Side-chain variation in a minibinder against a ketosteroid isomerase-like protein

The target was a ketosteroid isomerase-like protein from Rhizobium.

Target sequence: MSPAETMATIVALRQQGKMDEAAAYFEEDGVLVIQPDSHAVGRAAIKEGLVALSKVFPVFHISERTVVQAGSIALHHSRWSAQSVGEKGEPVEVGGLTSDVLRQQPDGSWKVAVDNPWGGSILD

Starting binder sequence: SFEGMTPEEKASELRQLRILERLLMYLMKLIDALYEKGKMSDDDYEDAIAIAKRKLSIVRRDIRELQ

Predicted starting complex, target first:
Amino acid sequence: MSPAETMATIVALRQQGKMDEAAAYFEEDGVLVIQPDSHAVGRAAIKEGLVALSKVFPVFHISERTVVQAGSIALHHSRWSAQSVGEKGEPVEVGGLTSDVLRQQPDGSWKVAVDNPWGGSILD
Amino acid sequence: SFEGMTPEEKASELRQLRILERLLMYLMKLIDALYEKGKMSDDDYEDAIAIAKRKLSIVRRDIRELQ
């Protein structure tokens, strides 16, 4: 399974509500960036973060994807879009670019070291 | 009410609620940015912000009840 296939698998599991299984694709001490000043560290915290993200963005789509691999490290970027609030008017659509780091494991599989859904916008 | 929850269940719920609180605040910043860029009508902006604020108020109430 490639770095890109690993990320796609995590996305599919999240959309199915299988947050325990999605979190298992992170390193044991992996990091999910919630916002610039708030990170979920470790699989238990990451699971809680994924649950919270799904409540704000229950429906989201991934379009463009790029991977740059340097040996056992892979840099992953994707474009996402999501609909969030709106009961009687047009749903608000938001989106962004991710910046994610995967690390190759001793068995050759890939796990997420850092999942950053906000990419460089964390500086804004 | 949160009666009948173990201390561990309450702690987990509180952590999830605080994450949700932060995400809703960030969502409001994203909505503000769309409006400032002219990508949202006045009516849609007011509706989206009001809904986000209502959700945030509920989350903050639940946090207070768990503390």

All structures, and every judgement of how a mutation affected binding, were computed rather than measured.

The first round tested L23A, at a leucine in the binder's first helix that lay against target I34, A52, L53, V56 and W118. In predicted binding, the variant was impaired. It could not be placed reliably on the target, probably because alanine was too small to fill this hydrophobic patch.

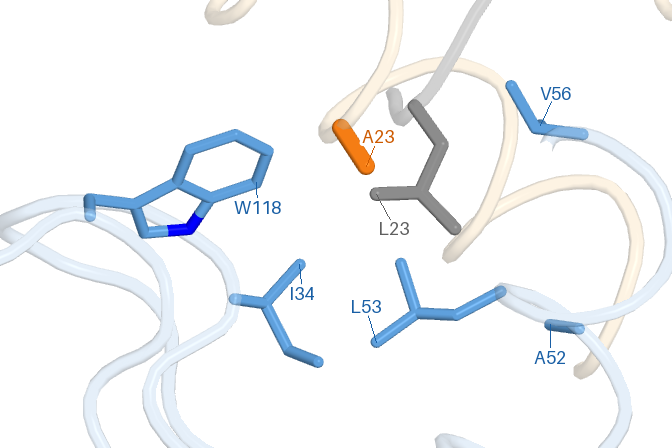
L23A beside target I34, A52, L53, V56 and W118, with the old side chain gray, the new one orange and target residues blue. Here and below, any dashes link polar atoms that lie close in one sampled model; the discussion ignores those that don't recur across predictions.

L23P+D32E changed the same leucine and a first-helix aspartate that had no stable target contact. According to the prediction, the pair made the binder worse at holding the target. No dependable pose emerged. Proline may have distorted the helix, although its effect was not separated from that of D32E.

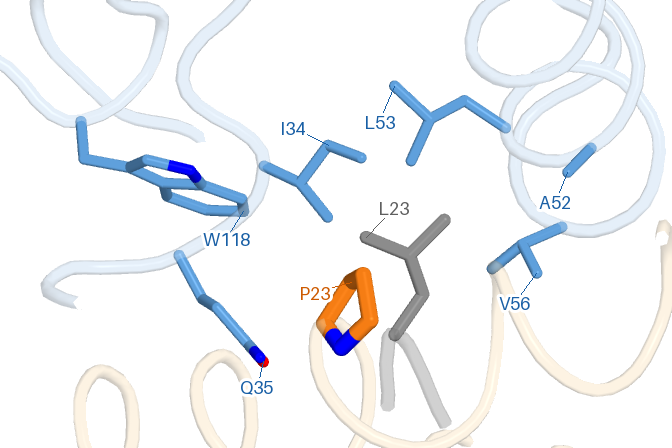
L23P with target I34, Q35, A52, L53, V56 and W118.

L23I offered the hydrophobic patch an isomer of the original leucine. Computed binding was essentially unaffected, and the starting design was kept. Isoleucine touched target A52, L53 and W118 but not I34 or V56, suggesting that nonpolar bulk mattered more than exact shape.

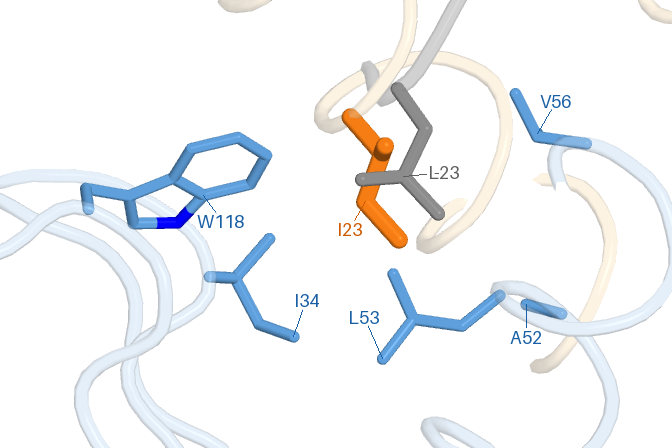
L23I with target I34, A52, L53, V56 and W118.

K55N+S57A altered two residues of the binder's second helix, neither in steady contact with the target. Modelled binding was impaired, and the pose became uncertain. The contacts did not explain this result.

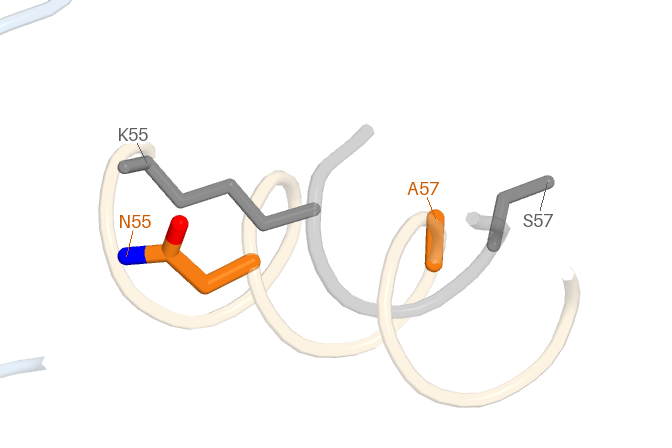
Binder mutations K55N+S57A, with no target residue near enough to be drawn.

M40I+D44R replaced a methionine in the binder's loop and an aspartate in its second helix, both without a regular partner on the target. The pair was predicted to make the binder far better at holding the target, and this became the best design so far. I40 rested on target V92, and R44 hydrogen-bonded to the backbone of target P91. Binder I19, Y26 and L27 also gained contacts with target G49, S121 and V56, respectively. A broader interface plausibly explained the gain, but neither mutation could be credited alone.

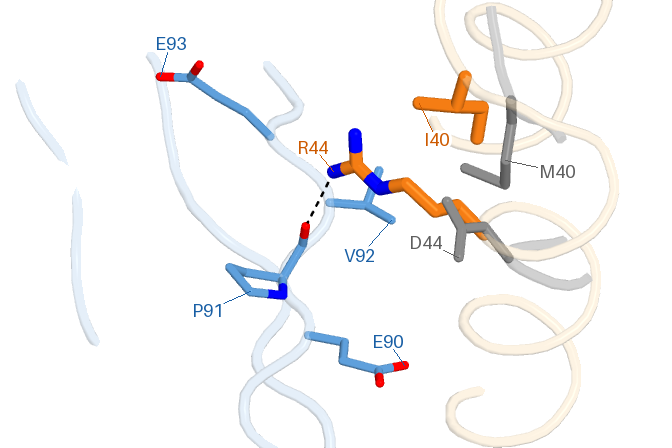
M40I+D44R with target E90, P91, V92 and E93.

Q16K+R44Y exchanged that arginine, bonded to target P91, and a first-helix glutamine lying against target E48. The result was much poorer predicted binding, with no trustworthy pose. A bulky, uncharged tyrosine may have suited the acidic surroundings of target E90 and E93 badly, though Q16K could equally have been responsible.

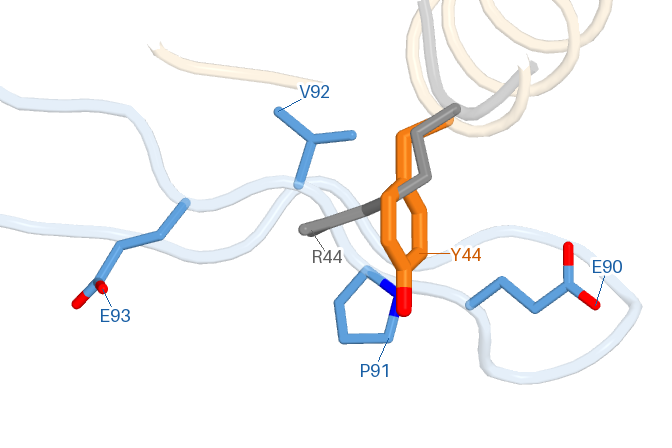
R44Y laid onto the earlier design's pose, near target E90, P91, V92 and E93.

L20A shortened a first-helix leucine that leaned on target K55. Predicted binding improved, and the mutation was carried forward. The alanine only grazed target A52, K55 and V56, but binder E13 now formed a salt bridge with that lysine, binder L17 packed against it, and binder Q16 reached target V51. Removing bulk seemingly let the helix settle differently, outweighing some lost packing by binder I19 and L23.

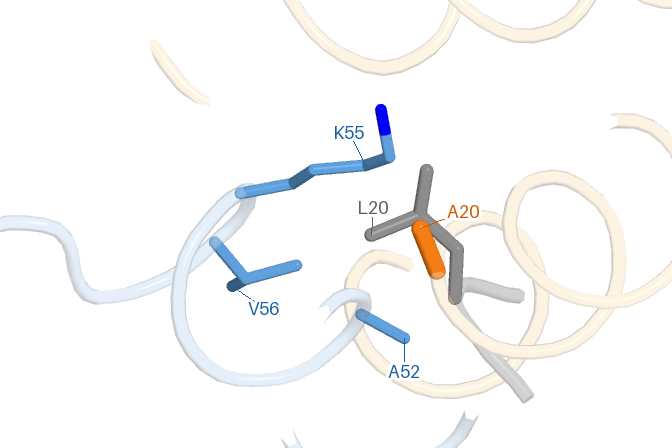
L20A with target A52, K55 and V56.

E13Q+R54N neutralised two salt-bridging binder residues, E13 on the first helix, paired with target K55, and R54 on the second, paired with target E87. The model ranked the variant worse at holding the target than the best design so far. Q13 scarcely reached the lysine, and N54 had no lasting contact. Lost charge pairing was the likely cause, with the share of each bridge unresolved.

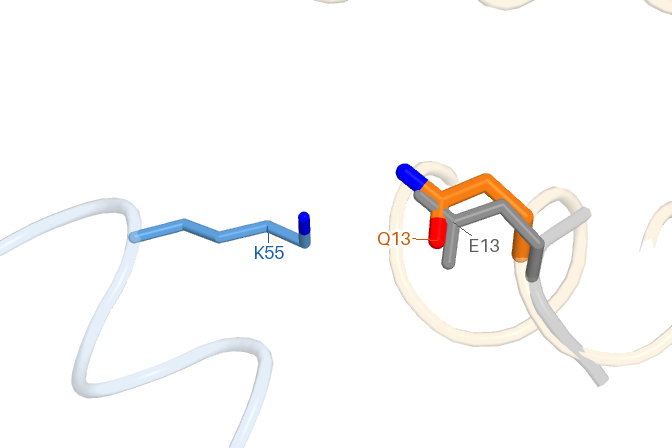
E13Q with target K55.

L17W+L23I changed two first-helix leucines. L17 touched target K55, while L23 now met target L53, V56, F57 and W118 and made a backbone hydrogen bond to target Q35. On balance, predicted binding was unaffected, and neither mutation was kept. W17 still lay against the lysine, and I23 covered target I34, A52, L53, V56 and W118, so both apparently did much the same work as the leucines.

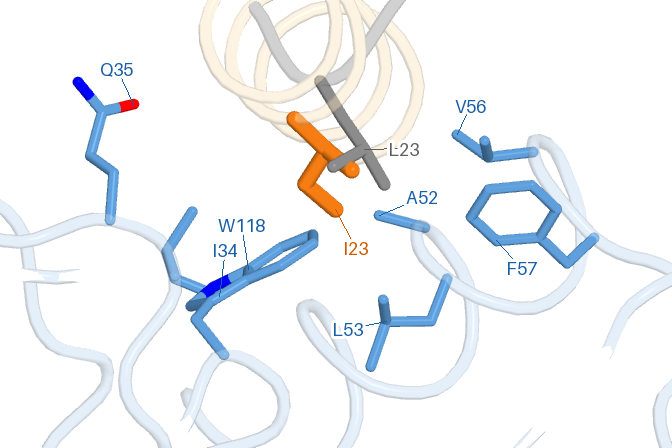
L23I with target I34, Q35, A52, L53, V56, F57 and W118.

R44K substituted another basic residue for the binder arginine bonded to the backbone of target P91. In computed binding the variant was about unchanged, and arginine stayed. Lysine made no persistent contact, while binder I51 picked up target V92. The hydrogen bond therefore seemed dispensable, at least with a positive charge remaining near this acidic strand.

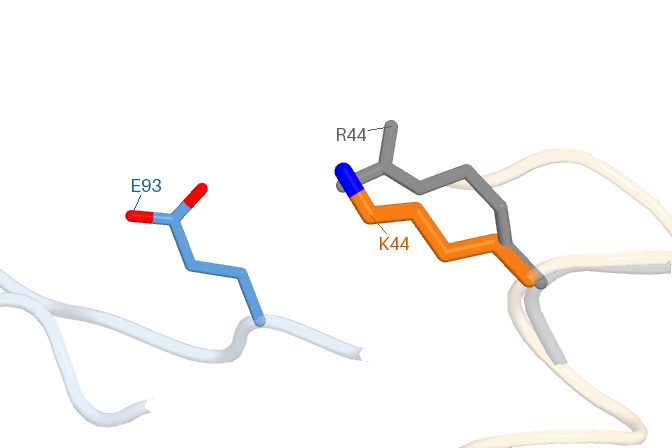
R44K near target E93, with the old binder laid onto the new pose.

L23Q+L34D put polar residues in place of two first-helix leucines, one in the target's hydrophobic patch and the other without steady target contact. The prediction was a far weaker hold on the target. Q23 touched target I34, L53 and W118 but not V56 or F57, and D34 found no partner. Burying an amide among nonpolar groups was probably costly, and aspartate may also have destabilised the helix.

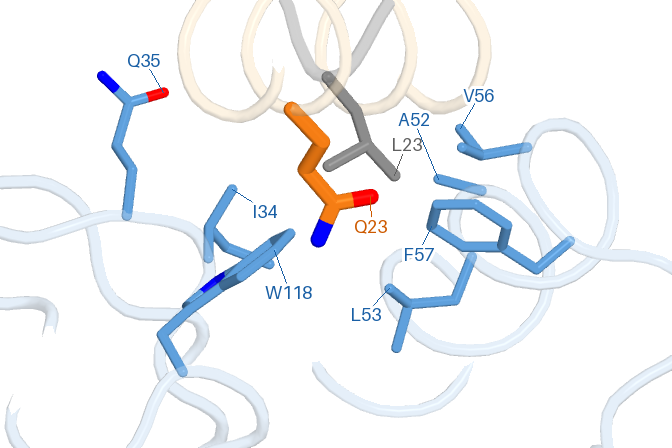
L23Q with target I34, Q35, A52, L53, V56, F57 and W118.

R15Y replaced a first-helix arginine that both packed against target E48 and formed a salt bridge with it. Computed binding came out much poorer. Tyrosine preserved the packing, and binder Q16 gained a hydrogen bond to the same glutamate, but neither appeared to make up for the missing positive charge.

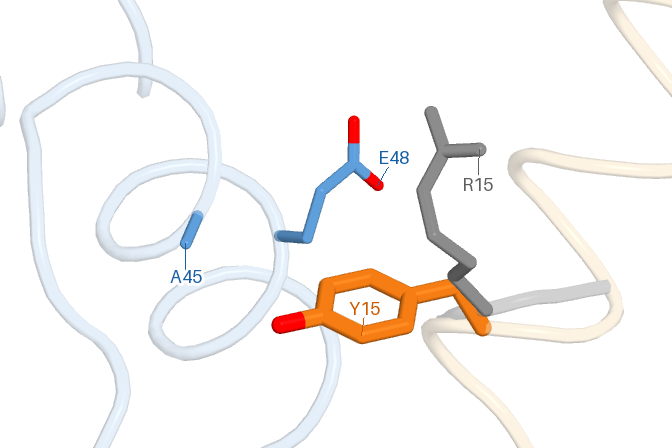
R15Y with target A45 and E48.

R15D+A20R reversed the binder charge facing target E48 and enlarged the alanine that skimmed target A52, K55 and V56. Predicted binding was severely impaired, and no reliable complex was obtained. Either mutation could have introduced repulsion, the aspartate near target E48 or the arginine crowded beside target K55.

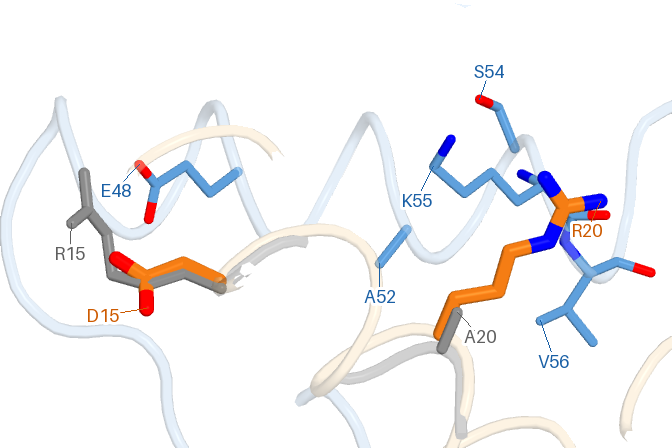
R15D+A20R laid onto the earlier design's pose, with target E48, A52, S54, K55 and V56.

R15F+R22H changed two first-helix arginines, the partner of target E48 and one that only brushed target Q35 and S38. According to the model, the binder became far worse at holding the target. F15 lay against target A45 and E48 without a salt bridge, and H22 against target Q35. Given R15Y, lost charge at position 15 could have sufficed, although R22H was not tested alone.

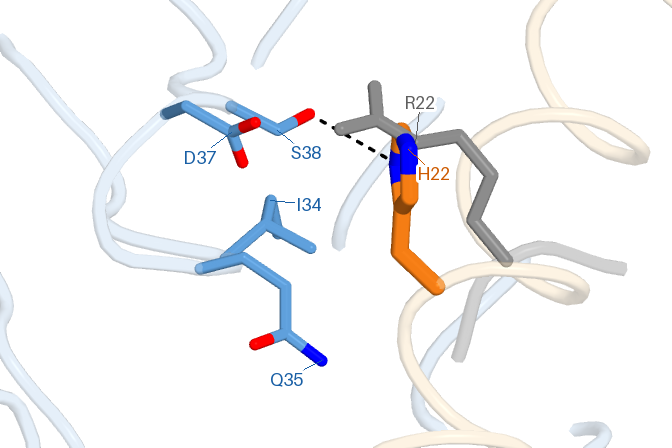
R22H with target I34, Q35, D37 and S38.

S12E replaced a first-helix serine that hydrogen-bonded to target E48. The outcome was poorer predicted binding. The glutamate formed a salt bridge with target K47 but also sat close to the like charge of target E48, and the bridge from binder R54 to target E87 disappeared. Repulsion and lost bonds probably outweighed the new pairing.

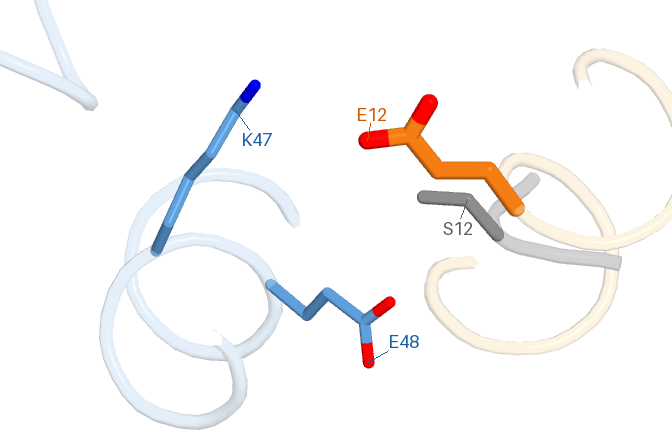
S12E with target K47 and E48.

I51G removed a second-helix side chain in marginal contact with target S84, V85 and G86. Modelled binding improved, making this the best design so far. Glycine only lightly touched target V85, G86 and E87, but binder L27 reached target S84 and binder L23 regained target I34 and A52, while some other contacts lapsed. The isoleucine may have obstructed a closer fit against this strand.

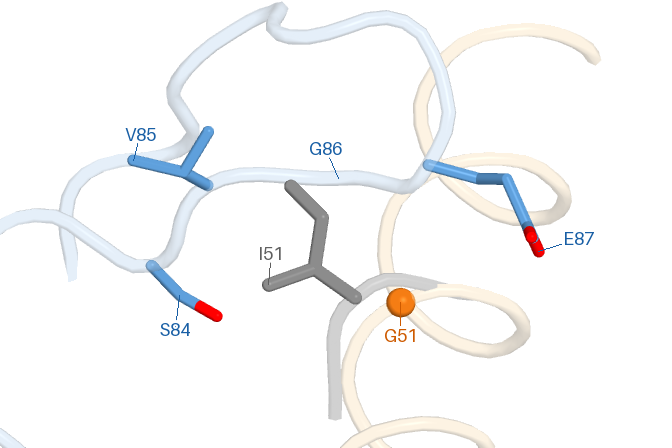
I51G with target S84, V85, G86 and E87.

Y26Q replaced a first-helix tyrosine resting on target Q35, P36 and W118. The binder was predicted to be no better or worse at holding the target, and tyrosine was retained. Glutamine still touched target Q35 and W118 and added a hydrogen bond to the former, which perhaps offset the loss of the ring.

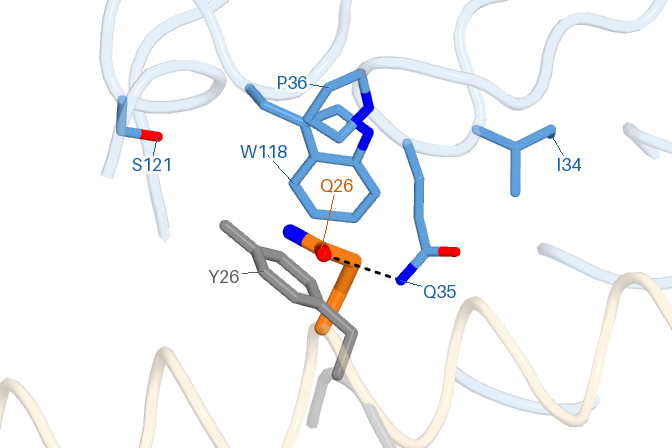
Y26Q with target I34, Q35, P36, W118 and S121.

The best design overall carried L20A+M40I+D44R+I51G and ranked far above the start in predicted binding, with a confidently modelled interface.

Final binder sequence: SFEGMTPEEKASELRQLRIAERLLMYLMKLIDALYEKGKISDDRYEDAIAGAKRKLSIVRRDIRELQ

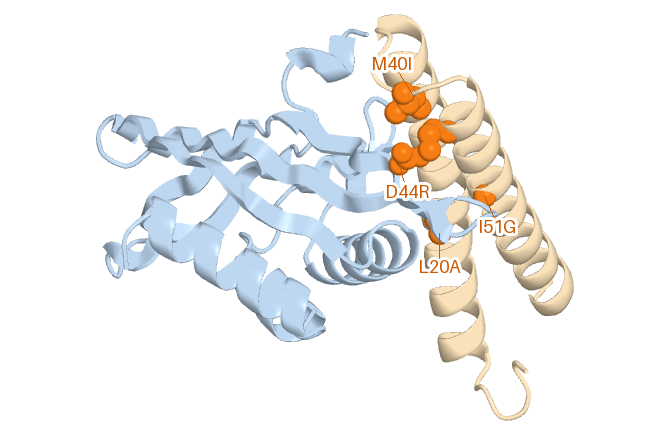
The whole final complex, with the target pale blue, the binder pale orange and side chains that differ from the start as orange spheres.

Taken together, the predictions favored a binder with a bulky aliphatic residue, leucine or isoleucine, at position 23, seated in the hydrophobic patch around target L53 and W118. Binder I19, L24, L27 and L30 extended this nonpolar surface in the final model, and position 26 accepted tyrosine or glutamine. Beside the patch, target E48 was best served by arginine at binder position 15 and by serine rather than glutamate at 12. The salt bridges from binder E13 to target K55 and from binder R54 to target E87 appeared useful, though they were tested only together.

The predictions also favored small binder residues at positions 20 and 51, facing target K55 and G86, and isoleucine at 40, against target V92, combined with a basic residue at 44. The changes to avoid, as judged by computed binding, were loss of the positive charge at 15, acidic side chains near target E48, and alanine at 23, with proline and glutamine there also suspect on the evidence of paired mutations.